A nanobody against an acyl carrier protein

A serine in an Asp-Ser-Leu motif, the usual attachment point for an acyl carrier protein's phosphopantetheine arm, marks one edge of this binding site. The target is an acyl carrier protein from Streptosporangiaceae, and the binder is a nanobody. All structures and binding effects here are computed estimates that only experiments could confirm.

Target sequence: MNTAVHPKIAAILRRIGQLPESTEITPGQKLQDDLGIDSLKLIDVVVNVEEELGVVLDDEDIHGFGTVGDIDRYVAGLTGS

Starting nanobody: QVKLEESGGGSVQAGGSLRLSCAASGHYDSNAIMGWFRQVPGKEREGVARILTGNGRTWYADSVRDRFTISQDNAKNTVYLQMNSLKLEDTAIYYCTLLFVDPNRPGGLVTVWGQGTQVTVSS

Here is the predicted structure of the unmutated complex.
């Protein structure tokens, strides 16, 4: 589960979290505690992921997103199921 | 308490148009996502159209792009889905959703679902 995060997801997280482009994004990082992505910013992440990756995240499943890996695995399941 | 009131469904022949409405009541942060999902019984539900109410950004499922338009009237906390050039495959139950941060719950992300509106397209 330590595979690289989808490059587009990593870029979105850096942009929304206002993190340097050099920031390493790994699956184990906590969205709020490690990246500063609170619930308001998570809404922006969702919009950008849906637009850039061409997917729609089920609103009930978004509630379970606590780590980077939660988003990455969820999106991978939608595109590679 | 946030609630959604849906309207506008019904039956139409292929090629026709329908307009769905979804009015939100209650208090919520303006940076919220509203939109529609649809579901054919026995199938997975799918996203149709979304709008970020704070700035009006929209996006659509590929299957409805160029035929459906989502819009909002922020004064009424209402979003609309204009469905044109309807096809048989657009037949489904359409659910309005609202995803927002509840100001009474620190860090609380909340989803509200409408009751569902049947849209039926016939040949």
């Amino acid at each position: 589960m330590n595979t690289a995060v989808h490059p587009k997801i990593a870029a979105i997280l850096r942009r929304i979290g206002q993190l340097p482009e050099s920031t390493e994004i790994t699956p184990g990082q906590k969205l709020q505690d490690d990246l500063g992505i609170d619930s308001l910013k998570l809404i922006d992440v969702v919009v950008n992921v849906e637009e850039e990756l061409g997917v729609v995240l089920d609103d009930e499943d978004i509630h379970g997103f606590g780590t980077v890996g939660d988003i990455d695995r969820y999106v991978a399941g939608l595109t590679g199921s | 308490q946030v609630k959604l009131e849906e309207s506008g469904g019904g039956s139409v022949q292929a090629g026709g148009s329908l307009r769905l409405s979804c009015a939100a009541s209650g208090h919520y942060d303006s940076n919220a996502i509203m939109g529609w999902f649809r579901q054919v019984p026995g199938k997975e539900r799918e996203g149709v159209a979304r709008i970020l109410t704070g700035n009006g950004r929209t996006w659509y499922a590929d299957s409805v792009r160029d035929r459906f338009t989502i819009s909002q009237d922020n004064a009424k906390n209402t979003v609309y889905l204009q469905m044109n050039s309807l096809k048989l495959e657009d037949t489904a139950i359409y659910y309005c959703t609202l995803l927002f941060v509840d100001p009474n719950r620190p860090g609380g992300l909340v989803t509200v679902w409408g009751q569902g509106t049947q849209v039926t397209v016939s040949s």

Numbering runs sequentially along each chain, without an antibody scheme. The target's serine is S39, and the largely helical site beside it mixes hydrophobic residues (L40, L42, I43, V46, V47) with acidic ones (D44, E50, E51, D58, D59, E60). Every mutation is in the binder, and each mutant is made from and compared with the current lead, initially the starting nanobody.

1. Where is the R50→Q mutant predicted to land relative to the current lead? Far below it. The binder's R50, in CDR2, forms salt bridges with target E50 and D59. With glutamine, no reliable binding arrangement emerges. Glutamine is polar but shorter and neutral, so this acidic patch probably needs arginine's charge, its reach, or both.

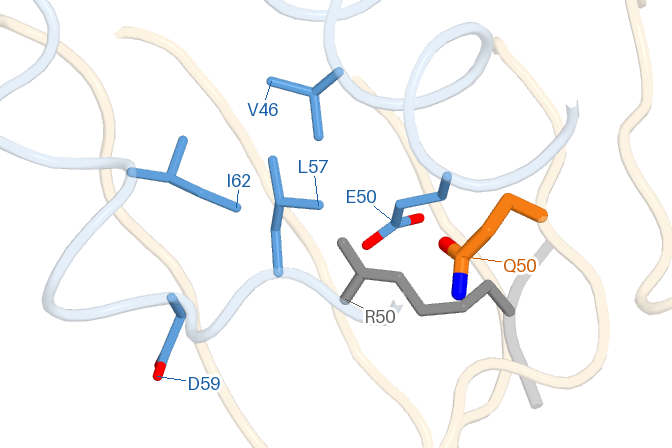
R50→Q near target E50 and D59, with the old side chain gray, the new one orange and target residues blue. Here and below, any dashes link polar atoms that lie close in one sampled model; the text counts only contacts that most of the models share.

2. Does combining F100→I with T111→V leave predicted binding unchanged? No, it goes down. In CDR3, F100 only grazes target I43, while T111 rests against target D59 and H63 and hydrogen-bonds to H63. Valine cannot make that side-chain bond, but the mutant's placement is uncertain and neither mutation can be blamed alone.

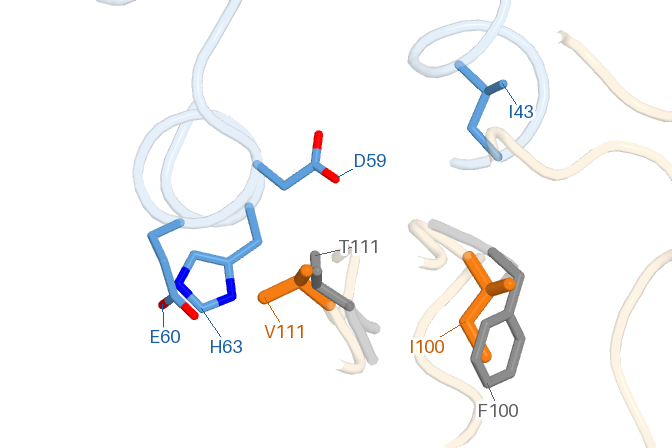
F100→I and T111→V with target I43, D59, E60 and H63.

3. Hypothetically, would T111→N make the nanobody worse or better at binding? Much worse, by prediction. Asparagine could in principle replace threonine's hydrogen bond to target H63, yet the complex no longer models convincingly. Being polar is apparently not enough here, and the exact placement of the polar group may matter.

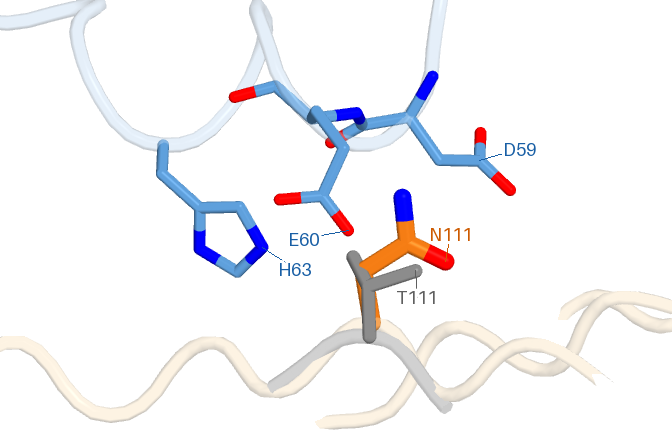
T111→N, overlaid on the current lead's pose, near target D59, E60 and H63.

4. Would L99→I make the binder better? Probably not; it looks worse. L99, in CDR3, lies against target D59, and the mutant has no dependable pose to inspect. Isoleucine matches leucine in size and hydrophobicity but branches closer to the backbone, which suggests that shape matters at this position.

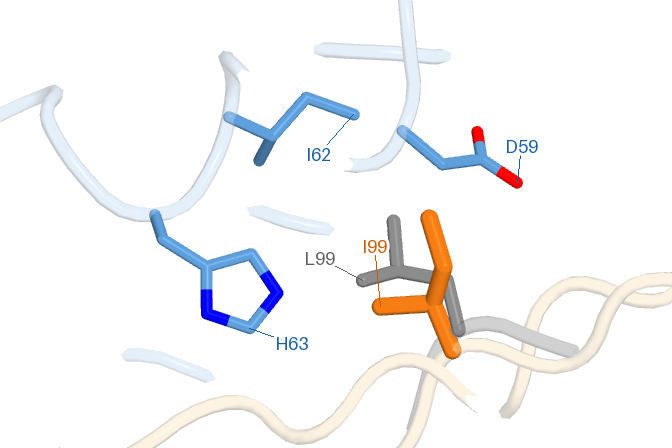
L99→I near target D59, I62 and H63.

5. How does the L99→F mutant rank against the current lead in the predictions? Far below it. An aromatic ring replaces the leucine that meets target D59, and the nanobody finds no well-defined position. The larger, rigid side chain may not fit the space leucine occupies.

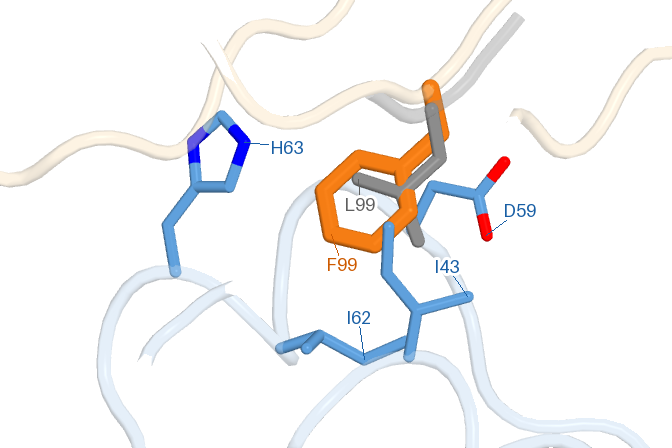
L99→F near target I43, D59, I62 and H63.

6. Does N31→F leave predicted binding unchanged? Yes, about unchanged. N31, in CDR1, hydrogen-bonds to target D44. Phenylalanine gives up that bond and instead lays its ring against target L40, I43 and D44. The new hydrophobic contact plausibly offsets the lost polar one, and the current lead keeps N31.

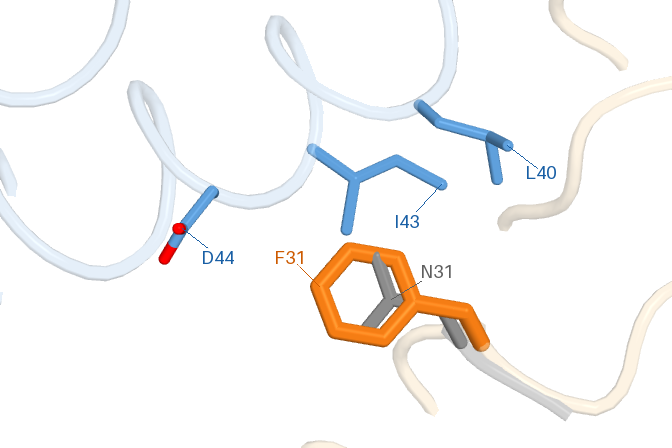
N31→F with target L40, I43 and D44.

7. Would T111→Y be expected to weaken binding or strengthen it? Weaken it greatly. Tyrosine keeps a hydroxyl but carries it on a bulky ring, far from where threonine's sits, and no trustworthy complex results. The ring may be unable to fit beside target D59 while still serving H63.

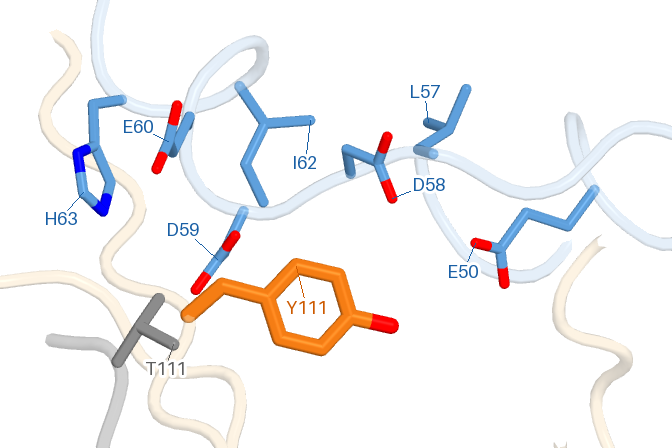
T111→Y near target D59, E60, H63 and neighboring residues.

8. Would T111→D improve the binder? Probably not; it looks far worse. The mutant's pose is too uncertain to show what replaces threonine's contacts with target D59 and H63. Aspartate holds its carboxylate close to the backbone, possibly crowding the target's acids without reaching H63 well.

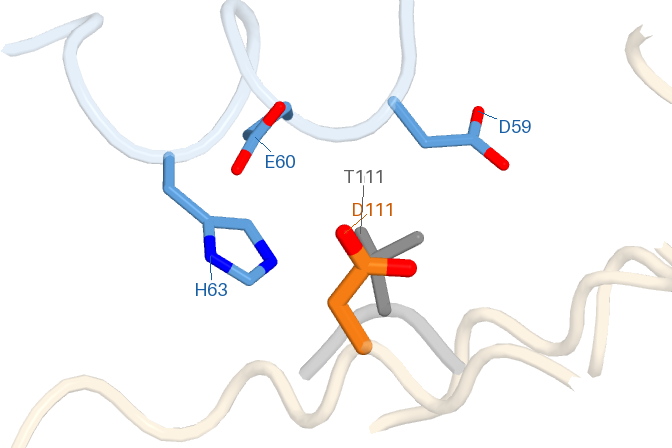
T111→D near target D59, E60 and H63.

9. Where do the predictions put V101→I relative to the current lead? Far below it. V101, in CDR3, nestles against target S39 and L40. Isoleucine adds just one carbon, yet the model cannot place the mutant with confidence. The fit here may leave little spare room.

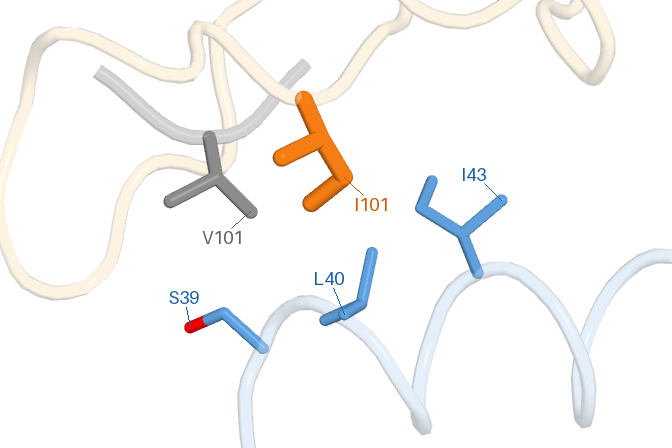
V101→I near target S39, L40 and I43.

10. Does R50→L leave computed binding as it is? No, it drops sharply. Leucine cannot form arginine's salt bridges with target E50 and D59, and again no credible pose appears. Polar and hydrophobic neutral replacements both fare badly, supporting the idea that a long, positive side chain belongs here.

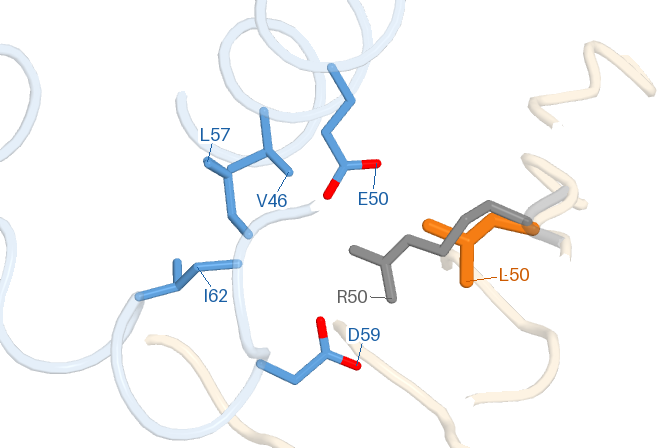
R50→L, overlaid on the current lead's pose, near target V46, E50 and D59.

11. Hypothetically, would G108→E make binding worse or better? Better, according to the model. This CDR3 position only brushes target S39, whether it holds glycine or glutamate, so the contacts do not explain the gain. Replacing a flexible glycine might steady the loop, though that is conjecture. The mutant becomes the current lead.

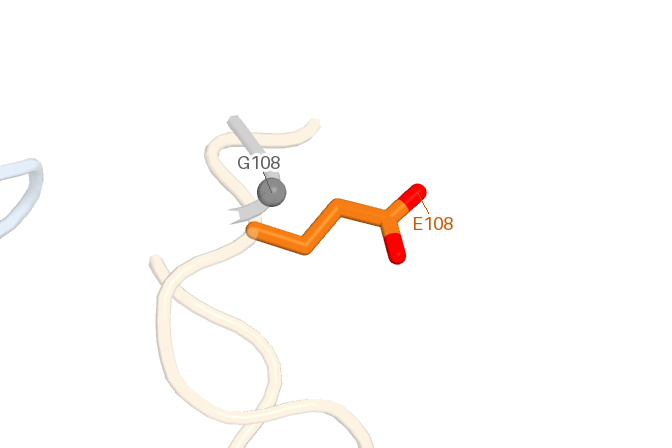
Close-up of G108→E, with no target residue near enough to draw.

12. Would N31→H make the binder better? Probably, yes. Histidine keeps asparagine's hydrogen bond to target D44 and adds ring contact with target L40 and I43. Phenylalanine offered the ring without the bond and only broke even, so having both likely accounts for the predicted gain. H31 joins E108 in the current lead.

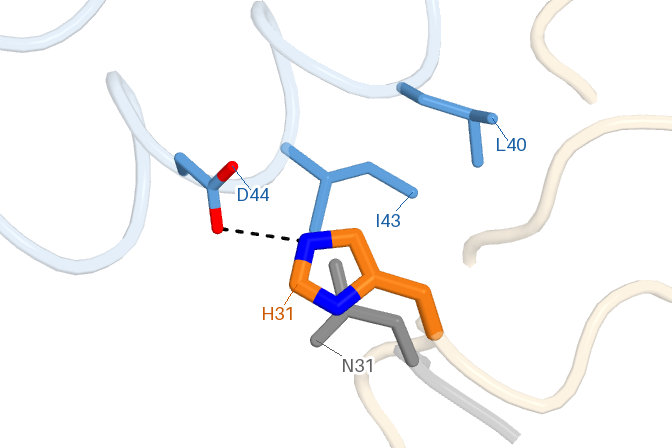
N31→H with target L40, I43 and D44.

13. Where is a mutant with V110→A and T111→E predicted to land? Above the current lead. In CDR3, V110 skims target H63, whereas alanine makes no steady contact. E111 keeps threonine's contact with target D59 and hydrogen bond to H63, and also reaches E60. In the framework, binder R45 gains a salt bridge with E60, while W113 loses its hydrogen bond to E60 and settles against D59. Glutamate's extra length may permit a fit that aspartate cannot, but the two mutations share the credit. Both are carried forward.

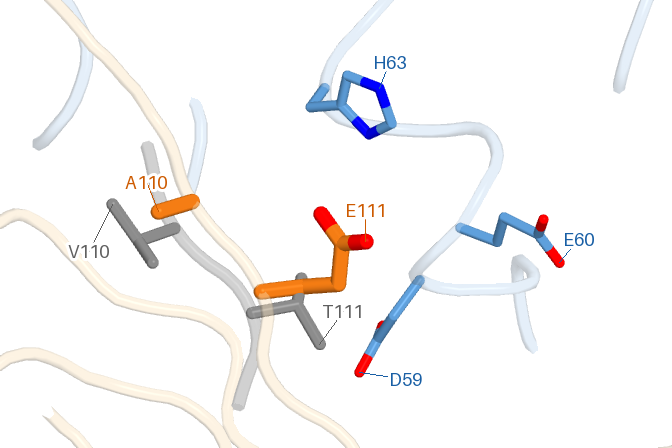
V110→A and T111→E with target D59, E60 and H63.

14. Does L99→M leave predicted binding unchanged? No, it goes down. In the current lead, L99 touches target I43, D59 and I62. Methionine keeps D59 and I62 but loses I43. Together with the isoleucine and phenylalanine results, this suggests that leucine's particular shape fits best.

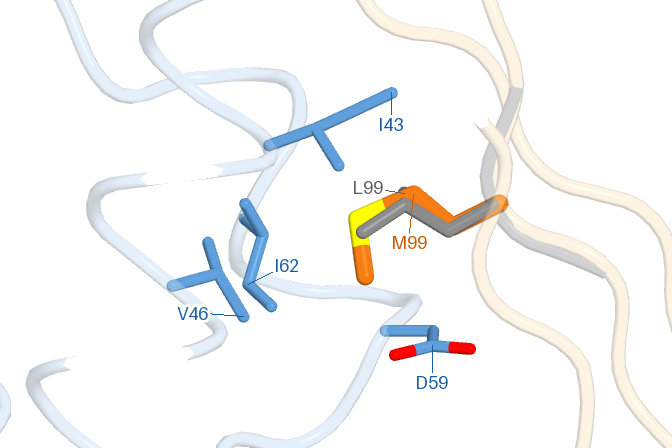
L99→M near target I43, V46, D59 and I62.

15. Would I33→L together with E111→T be expected to hurt binding or help it? Hurt it. I33, in CDR1, sits snugly on target I43, V46 and V47, which leucine only grazes. T111 keeps the hydrogen bond to H63 but loses contact with E60. Binder R45 loses its salt bridge to E60, and L99 pulls away from I43 and D59. Gains elsewhere, including W113's restored hydrogen bond to E60, apparently do not compensate. Either mutation could be responsible, and neither is kept.

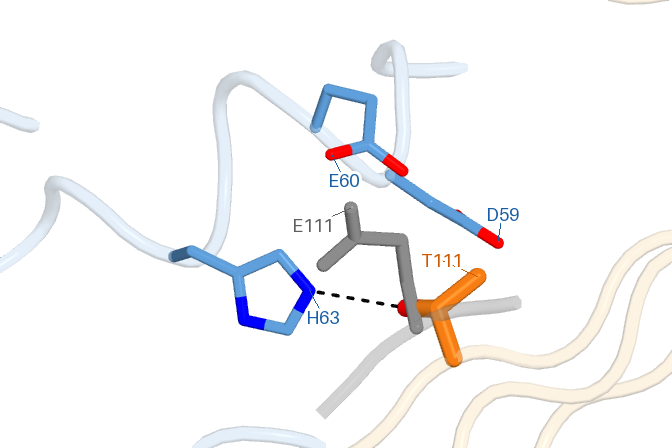
E111→T with target D59, E60 and H63.

16. Would W59→P with L99→M make the binder better? Probably not; it looks worse. The binder's W59, in CDR2, covers target V47, E50 and E51 and hydrogen-bonds to E50. Proline touches the same residues but cannot donate that bond. M99 again misses target I43, and binder I33 loses its hydrophobic contacts, although R50 and R57 gain hydrogen bonds to target L57's backbone and N48, respectively. Since L99→M is unfavorable alone, proline's own effect is unclear.

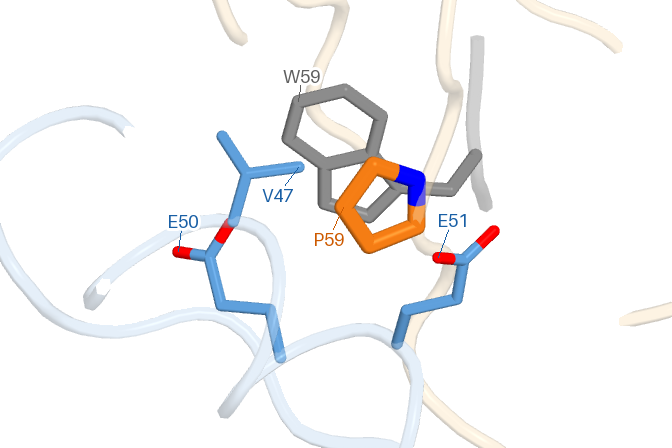
W59→P with target V47, E50 and E51.

The best design overall is mutant 13, carrying N31→H, G108→E, V110→A and T111→E. It is predicted to bind far better than the starting nanobody, with a confidently modelled interface.

Final nanobody: QVKLEESGGGSVQAGGSLRLSCAASGHYDSHAIMGWFRQVPGKEREGVARILTGNGRTWYADSVRDRFTISQDNAKNTVYLQMNSLKLEDTAIYYCTLLFVDPNRPGELAEVWGQGTQVTVSS

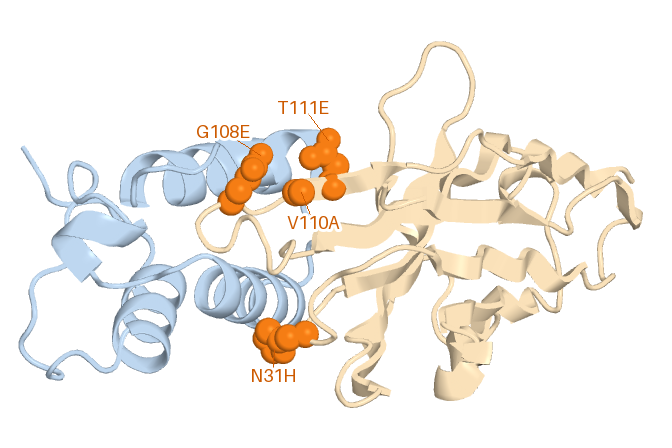
The final complex, with the target pale blue, the binder pale orange and side chains that differ from the start as orange spheres.

Against the target's acidic residues, the predictions favor long, positive side chains: binder R50 pairs with E50 and D59, R57 with E51, and R45 with D58 and E60. Only R50 is probed directly, and both neutral replacements fare very poorly. Binder W59 and T97 add hydrogen bonds to E50 and D59.

Across the target's hydrophobic stretch from L40 to V47, the predictions favor closely fitted aliphatic side chains, namely binder I33, L99, V101 and L109, with the CDR3 backbone hydrogen-bonding to target S39. At binder position 31, they favor a ring that can also hydrogen-bond to target D44. At 111, they favor a hydrogen-bond partner for target H63, either threonine or, in the best design, glutamate alongside A110. E108 helps for reasons the contacts do not reveal.

The changes to avoid, by these predictions, are removing R50's charge, reshaping L99, enlarging V101, and placing asparagine, aspartate or tyrosine at 111.